Designing an antibody Fv against a Paraburkholderia STAS domain

The binder covers a patch of helices and loops on a STAS domain-containing protein from Paraburkholderia, where hydrophobic side chains and exposed backbone lie between charged residues. All structures here are modelled, and every effect on binding comes from a computed score rather than an experiment.

Target: MAHRDVLSTTLEHRGDALVVTLAGRLDSSVAEKFHQMLRDAIVPTVRRLVIDFNGLDYINSAGLRIVLMVGKQIHGAEGRVIFVGLHGIVEEVFGTCGFLIIFDTAPSLEAALGAP

Starting Fv: VH: DVQLQESGPSLVKPSQTLSLTCSVTGDSITSRLRSWIRKFPGNRLEYMGYVLYSGFTLYNPSLKSRISITRDTSKNQYYLDLNSVTTEDTATYYCANGKQSYWGQGTLVTVSA VL: DIVLTQSPATLSVTPGNSVSLSCRASQSIEGILHWYQQKSHESPRLLIKATFMRASGIPSRFSGSGSGTDFTLSINSVETEDFGMYFCQQVNQGQFTFGGGTKLEIK

In silico complex, binder last:
Amino acid sequence: MAHRDVLSTTLEHRGDALVVTLAGRLDSSVAEKFHQMLRDAIVPTVRRLVIDFNGLDYINSAGLRIVLMVGKQIHGAEGRVIFVGLHGIVEEVFGTCGFLIIFDTAPSLEAALGAP
Amino acid sequence: DVQLQESGPSLVKPSQTLSLTCSVTGDSITSRLRSWIRKFPGNRLEYMGYVLYSGFTLYNPSLKSRISITRDTSKNQYYLDLNSVTTEDTATYYCANGKQSYWGQGTLVTVSA
Amino acid sequence: DIVLTQSPATLSVTPGNSVSLSCRASQSIEGILHWYQQKSHESPRLLIKATFMRASGIPSRFSGSGSGTDFTLSINSVETEDFGMYFCQQVNQGQFTFGGGTKLEIK
């Protein structure tokens, strides 16, 4: 039986930015659904993908692969990917896998939406 | 524009602590991952480590017993401390942002008796 | 630990010709390899991130490719401003490793 949803995802378009708010766990059981949701939301006018990790407590290799694939897609369209709210094990994993050299971070959603 | 500038001593004696400052203008140090890289004689580069806006640090395992990277957000500066230096630590030290698209000019630090 | 071996150590080229610079990893890495350029009297700058993603402002004549242990930086129609040092870098499992560099010089 599914207890609460493993991953909760909220999508919001703000101008040329797509804001993705995550809560829970991003693992193999939800990875493909998450990826499809992002593929559908990333329309040609999206120049900035902001992912808010404040509510995310866990990510595994399947989730990391999705973030990388979507990030490459946005970069191929000459857009930017910005991570907000990295903490705990998720922050450590992003650091050790090298994502923080590839993609931007910001201290807040406001900073991410105001950054060039 | 964003600028990073290293400052600190150019000469350090063996067994002492090497302490450097990176001053950042045109950007808040909390808006980016902040790193230190060094270049040895002979053009070999070594990534030393970084500090994130949250205070999280990650250090090169070869240095992690000796290295500390800290920051002062009120001064918009971040710092490198490298303990127990030897002549093998002689290098040009660079500060850089997380994407390493903005680097300081570099400062040569010589470790010698 | 992962070692990156760049070859050749020096590459002489006439402007207008194309070149490829090699970076070989001592064990397979998952496609997170970066390329940096350092011209004389300048700080290094990022050229290519994550194997093939050009950094902002980098001309399209620069491209990256590769996977596993073998990675390549290609420069189509080398210009005089391209001469200098080129370094690869990988990040894997908390290890940050640079290659020894390739010097690109005029023939």

H: and L: mark the binder's heavy and light chains, each numbered sequentially rather than by an antibody scheme. Unprefixed residues belong to the target. Each variant is made from, and compared with, the parent sequence, meaning the best design so far.

1. Problem: What happens with H:Ser54→Gly in CDR-H2, L:Met53→Asn in CDR-L2 and L:Gly94→Arg in CDR-L3? Solution: The variant scores far below the parent sequence. In the parent, H:Ser54 hydrogen-bonds to Glu91, L:Met53 rests against His75 and Ile102, and L:Gly94 forms a backbone hydrogen bond with Thr96. The variant has no reliable modelled placement, so the cause cannot be traced to one substitution.

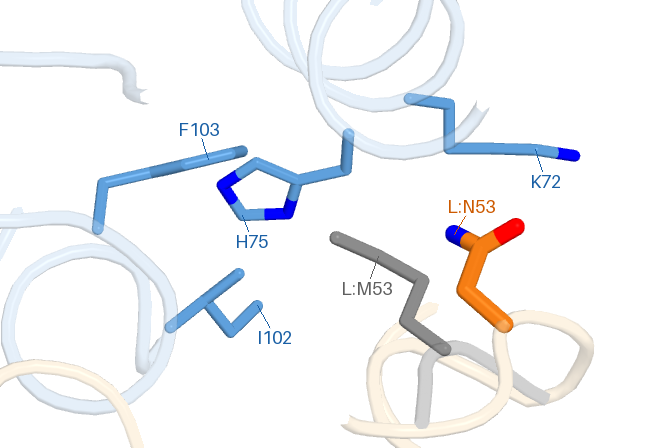
L:Met53→Asn with Lys72, His75, Ile102 and Phe103; close-ups show the old side chain in gray, the new one in orange and target residues in blue. These views use one predicted model apiece and draw its polar contacts as dashes; a bond that most other predictions lack is treated as absent in the text.

2. Problem: How does L:Asn92→Ser in CDR-L3 fare? Solution: It scores about level with the parent sequence. Both small polar residues only graze Thr96, so little changes at the interface.

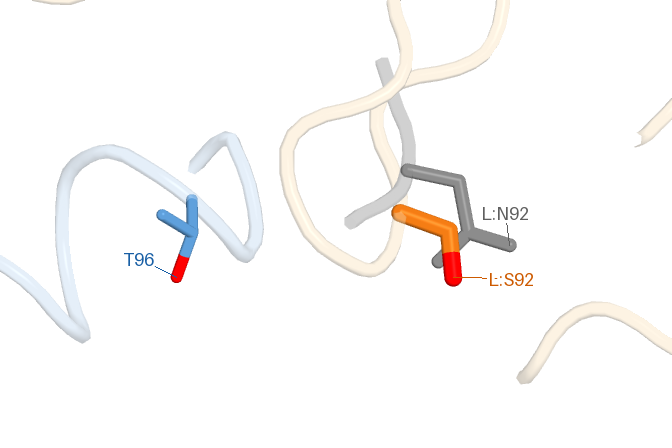
L:Asn92→Ser with Thr96.

3. Problem: What does L:Phe52→Asp in CDR-L2 do? Solution: This variant scores far above the parent sequence and replaces it. The phenylalanine lies against Lys72, whereas aspartate forms a salt bridge with it. The L:Ala50 backbone also gains a hydrogen bond to Lys72, and L:Ile32 reaches Leu68. Pairing the lysine's positive charge probably suits this spot better than covering it with a ring.

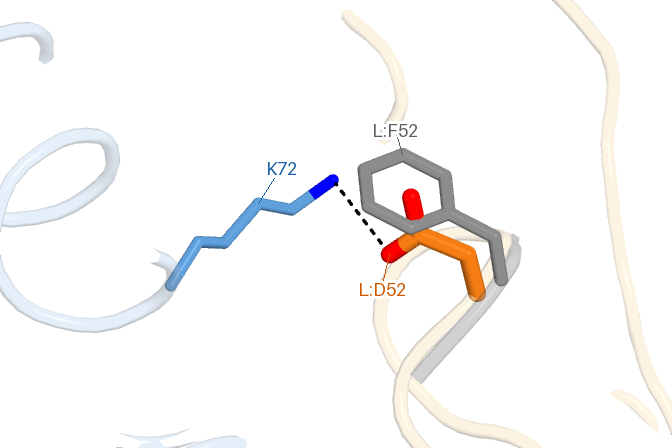
L:Phe52→Asp with Lys72.

4. Problem: What follows from combining H:Gln100→Met in CDR-H3, L:Thr51→Ala in CDR-L2 and L:Phe96→Trp in CDR-L3? Solution: Together they score far below the parent sequence. The methionine makes firmer contact with Ile101, but alanine loses a faint touch on Lys72, and tryptophan gives up the phenylalanine's packing on Ile101, merely brushing Gly95 and Thr96. The larger ring may fit poorly in these surroundings, though its effect is not isolated.

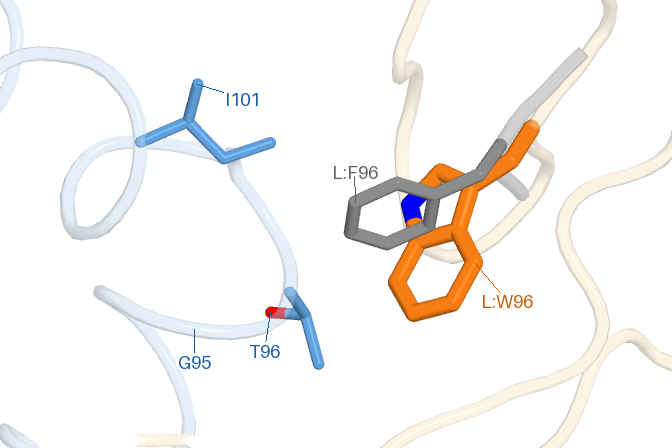
L:Phe96→Trp with Gly95, Thr96 and Ile101.

5. Problem: Where does L:Gln93→Tyr in CDR-L3 land? Solution: It scores below the parent sequence. Glutamine hardly meets Thr96, while the tyrosine's backbone hydrogen-bonds to that residue's backbone. The added bond does not explain the drop.

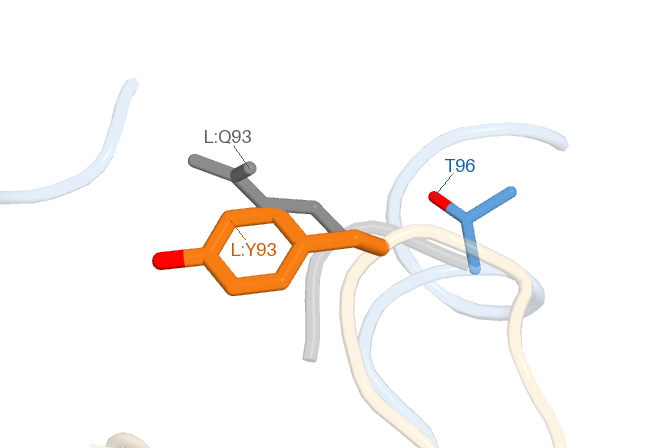
L:Gln93→Tyr with Thr96.

6. Problem: What is the effect of H:Ser54→Ile in CDR-H2? Solution: The variant scores far below the parent sequence. Serine's hydrogen bond to Glu91 disappears, and isoleucine only skims Leu86 and Glu91. A branched hydrophobic group seems a poor neighbour for this carboxylate.

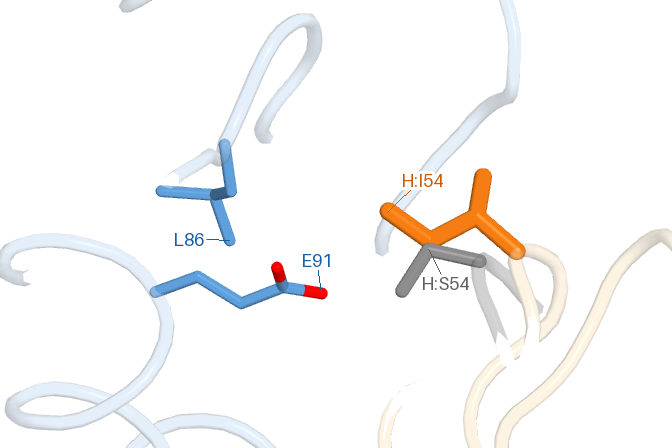
H:Ser54→Ile with Leu86 and Glu91, the old binder laid onto the new pose.

7. Problem: How do H:Leu33→Gln, H:Phe56→Trp and H:Lys99→Leu, one in each heavy-chain CDR, perform together? Solution: They score roughly even with the parent sequence, which stays. Glutamine keeps the contact with Leu100 and adds a hydrogen bond to its backbone. Tryptophan extends the packing from Glu92 to Glu91 and Gly95. Leucine gives up the salt bridge to Asp104 but lies against Ile101, Phe103 and Asp104. Gains and losses may cancel.

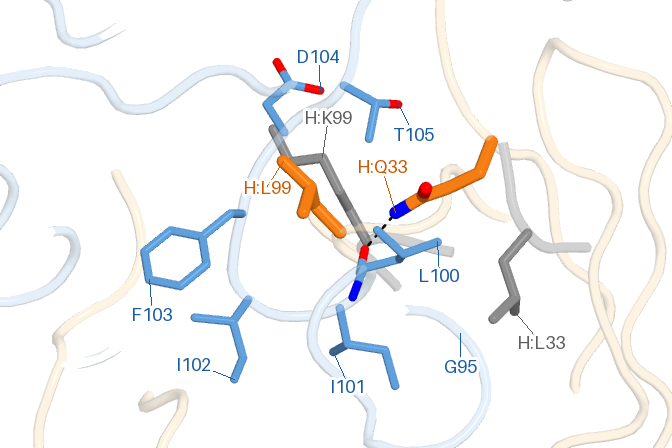
H:Lys99→Leu and H:Leu33→Gln with Gly95 and the stretch from Leu100 to Thr105.

8. Problem: What comes of H:Leu52→Asn and H:Ser54→Lys in CDR-H2 with L:Val91→Tyr in CDR-L3? Solution: The set scores far below the parent sequence. Asparagine hydrogen-bonds to Glu91 where leucine packs against it. Lysine replaces serine's hydrogen bond with a salt bridge to Glu91 and also bonds to the Leu86 backbone. Tyrosine contacts Gly98 and Ile101 instead of Cys97 and Gly98. These contacts look favorable and leave the loss unexplained, although a large ring could crowd the backbone at Gly98.

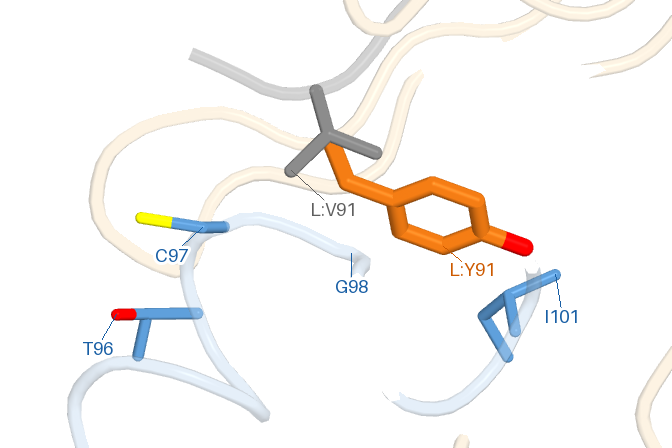
L:Val91→Tyr with Thr96, Cys97, Gly98 and Ile101.

9. Problem: What if H:Leu52→Asn is joined instead by L:Ala50→Asp in CDR-L2 and L:Val91→Gln? Solution: This combination scores far below the parent sequence. The original residues lie against Glu91, Ile102 and the Cys97–Gly98 pair, respectively. With all three made polar, no dependable pose emerges. Lost hydrophobic packing is a plausible cause, but the individual effects are unknown.

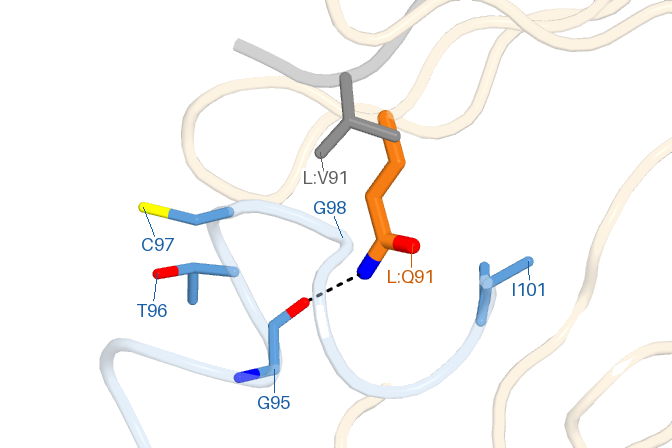
L:Val91→Gln with Gly95, Thr96, Cys97, Gly98 and Ile101.

10. Problem: How do L:Gly31→Thr and L:Ile32→Ala in CDR-L1 fare with L:Ala50→Ser? Solution: Their variant scores far below the parent sequence. Threonine makes only glancing contacts, and serine adds a hydrogen bond to Lys72 while staying against Ile102. Alanine, however, loses the isoleucine's contacts with Leu68, Phe99 and Ile102, and L:His34 lets go of Ile101. Uncovering this hydrophobic patch probably outweighs the new bond.

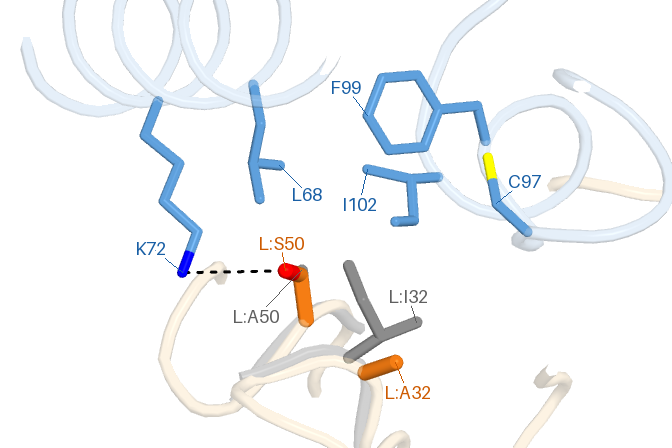
L:Ala50→Ser and L:Ile32→Ala with Leu68, Lys72, Cys97, Phe99 and Ile102.

11. Problem: What does L:Gln93→His do? Solution: Histidine scores below the parent's glutamine. Neither does more than graze Thr96. Elsewhere, H:Tyr50 gains a hydrogen bond to the Gly95 backbone and L:Ile32 loses Leu68. As with tyrosine, a ring here may unsettle the loop, though the contacts give no clear reason.

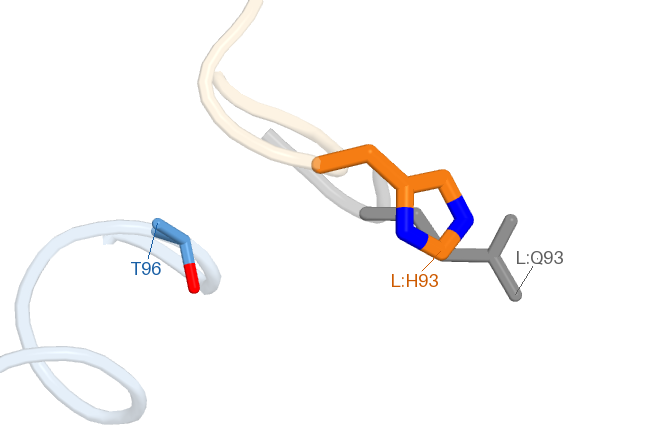
L:Gln93→His with Thr96.

12. Problem: What happens when CDR-L3 takes L:Val91→Thr, L:Asn92→Ser and L:Phe96→Trp together? Solution: The variant scores above the parent sequence, and all three substitutions carry forward. Threonine trades valine's packing on Cys97 and Gly98 for a backbone hydrogen bond with Gly98 and contact with Ile101. Tryptophan keeps Ile101, adds Thr96 and Gly98, and hydrogen-bonds to the Thr96 backbone, while L:Gly94 loses its own bond there. Serine stays peripheral. The contrast with variant 4 suggests that tryptophan's fit depends on the substitutions accompanying it.

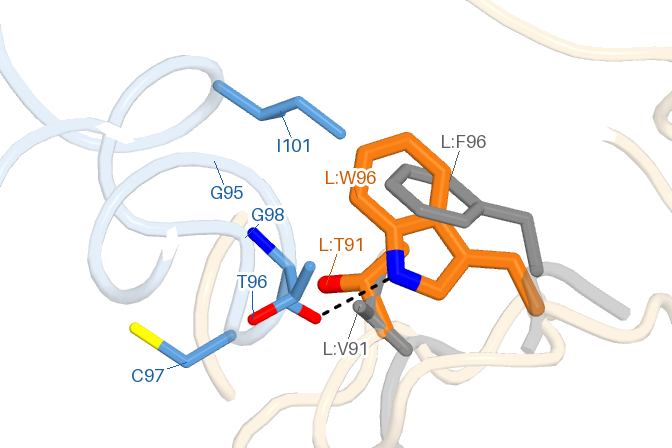
L:Val91→Thr and L:Phe96→Trp with Gly95, Thr96, Cys97, Gly98 and Ile101.

13. Problem: How does L:Met53→Val in CDR-L2 compare? Solution: Valine scores far below the parent's methionine. It still touches Lys72 and His75 but no longer reaches Ile102, which L:Ile32 also loses, and several heavy-chain contacts shift. Methionine's length and flexibility appear to matter for covering Ile102.

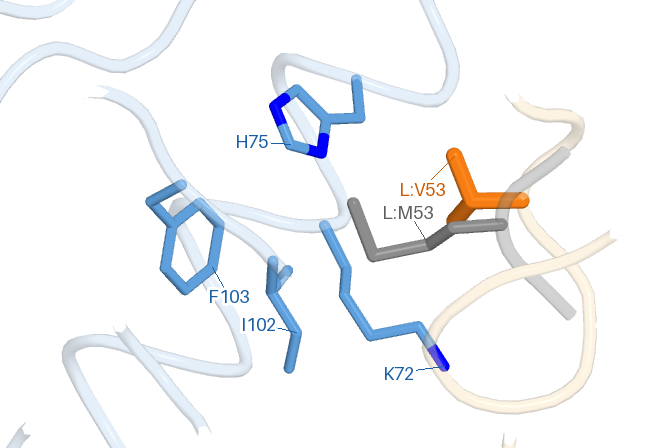
L:Met53→Val with Lys72, His75, Ile102 and Phe103.

14. Problem: What results from L:Gly94→Leu in CDR-L3? Solution: It scores on a par with the parent sequence, which is kept. Leucine packs against Thr96, which glycine scarcely reaches. However, the heavy chain loses hydrogen bonds to Glu91, Thr96 and Thr105, and H:Arg32 comes near the like-charged Arg80, perhaps offsetting the added packing.

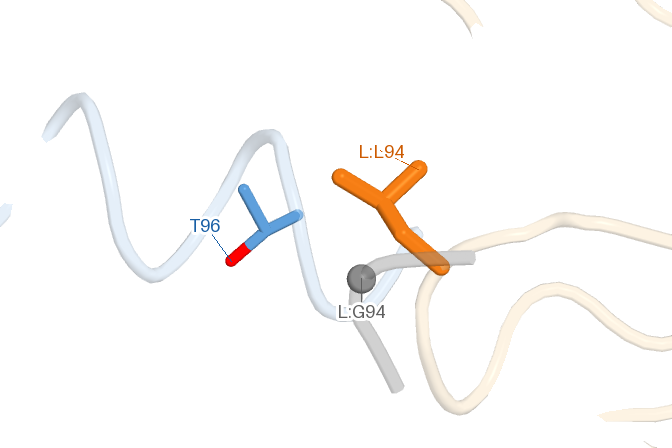
L:Gly94→Leu with Thr96.

15. Problem: How does H:Leu33→Met in CDR-H1 fare with H:Gly98→Gln and H:Gln100→Met in CDR-H3? Solution: The trio scores above the parent sequence and takes its place. H:Met33 keeps the contact with Leu100. Where glycine offers almost nothing, H:Gln98 lies against Leu100 and hydrogen-bonds to its backbone and to Thr105. H:Met100 adds packing on Ile101. Meanwhile H:Arg32 forms a salt bridge with Glu91 and a bond to the Leu86 backbone, as H:Ser54 releases Glu91. Fuller coverage of Leu100 and Ile101 probably helps, but no substitution can be credited alone.

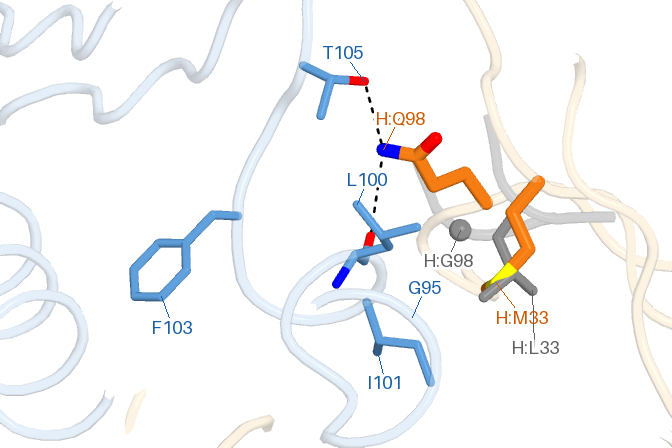
H:Gly98→Gln and H:Leu33→Met with Gly95, Leu100, Ile101, Phe103 and Thr105.

16. Problem: What is the effect of H:Ser31→Glu in CDR-H1? Solution: The score is essentially unchanged, and the parent sequence stays. Neither residue makes lasting contact with the target, so the new charge has no apparent partner.

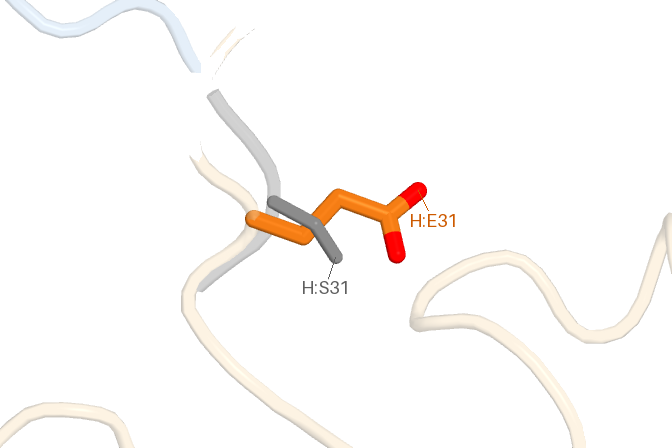
H:Ser31→Glu, with no target residue close enough to be drawn.

17. Problem: What follows from H:Phe56→Ile, H:Gln98→Phe and L:Thr91→Gly? Solution: This variant scores far below the parent sequence. Isoleucine loses the ring's packing on Glu92. Phenylalanine cannot make glutamine's side-chain hydrogen bonds and only brushes Leu100 and Ile101. Glycine loses both the bond to Gly98 and the contact with Ile101, and H:Arg32 leaves Leu86, Glu91 and Thr105. Any of these losses could contribute.

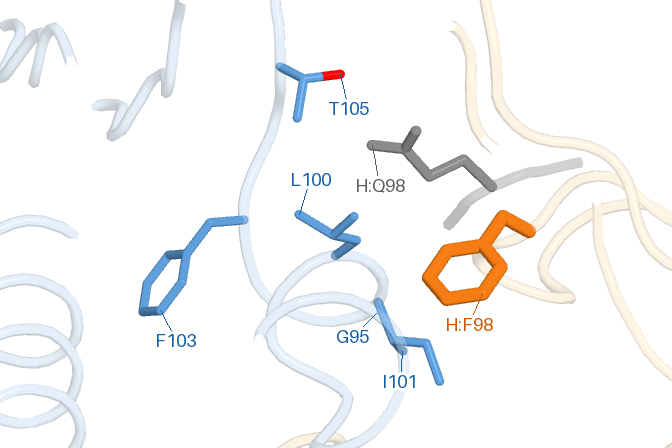
H:Gln98→Phe with Gly95, Leu100, Ile101, Phe103 and Thr105.

18. Problem: Where do H:Met33→Tyr, H:Ser101→Asn in CDR-H3 and L:Glu30→Asp in CDR-L1 leave the design? Solution: They score about the same as the parent sequence, which remains. Tyrosine still covers Leu100, and H:Asn101, like the serine, makes no steady contact. The shorter aspartate loses a salt bridge to Arg65, and H:Gln98 loses its bond to the Leu100 backbone. Neither bond appears essential in this combination.

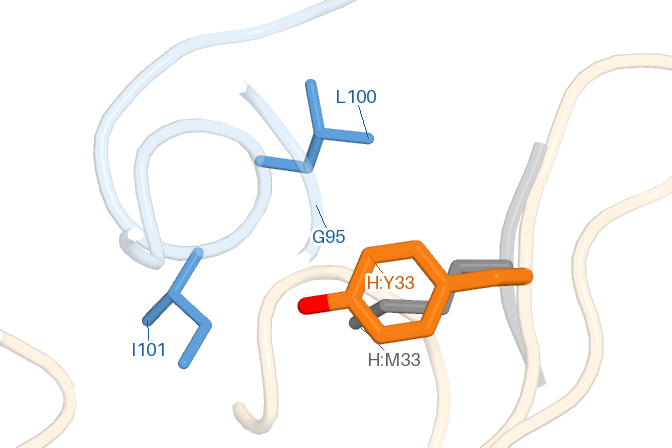
H:Met33→Tyr with Gly95, Leu100 and Ile101.

The best design overall is variant 15, which scores far above the starting Fv and has a confidently predicted interface. It carries H:Leu33→Met, H:Gly98→Gln, H:Gln100→Met, L:Phe52→Asp, L:Val91→Thr, L:Asn92→Ser and L:Phe96→Trp.

Final Fv: VH: DVQLQESGPSLVKPSQTLSLTCSVTGDSITSRMRSWIRKFPGNRLEYMGYVLYSGFTLYNPSLKSRISITRDTSKNQYYLDLNSVTTEDTATYYCANQKMSYWGQGTLVTVSA VL: DIVLTQSPATLSVTPGNSVSLSCRASQSIEGILHWYQQKSHESPRLLIKATDMRASGIPSRFSGSGSGTDFTLSINSVETEDFGMYFCQQTSQGQWTFGGGTKLEIK

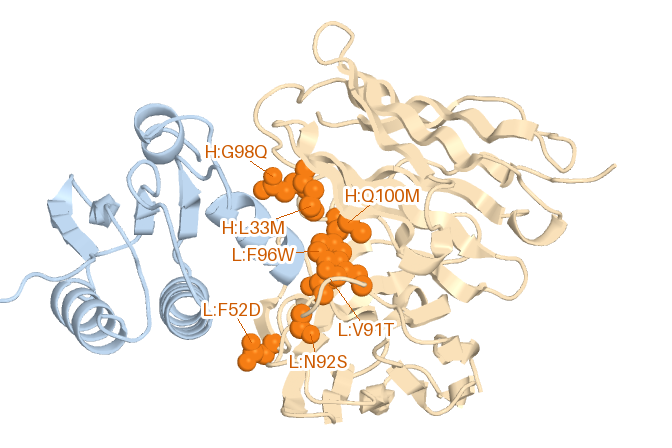
The whole final complex, with the target pale blue, the binder pale orange and side chains that differ from the start as orange spheres.

The predictions favor a binder that covers Leu100, Ile101 and Ile102 with hydrophobic side chains and pairs the charges around them. The clearest single lessons lie in CDR-L2: an aspartate at L:52 for Lys72, and a long, flexible methionine at L:53 to reach Ile102. Evidence from combined substitutions supports isoleucine at L:32, threonine at L:91 with tryptophan at L:96 along Thr96 to Gly98, and glutamine at H:98 with methionine at H:100 over Leu100 and Ile101. H:Arg32 and H:Lys99 pair with Glu91 and Asp104, although the latter bridge can be traded for packing. H:33 accepts varied side chains that reach Leu100, and H:31 and L:92 tolerate the polar substitutions tried.

The predictions disfavor isoleucine at H:54, tyrosine or histidine at L:93, and valine at L:53. They also weigh against combinations that shrink L:Ile32 or make several packing residues polar at once. An extra hydrogen bond or salt bridge is not enough by itself to improve predicted binding.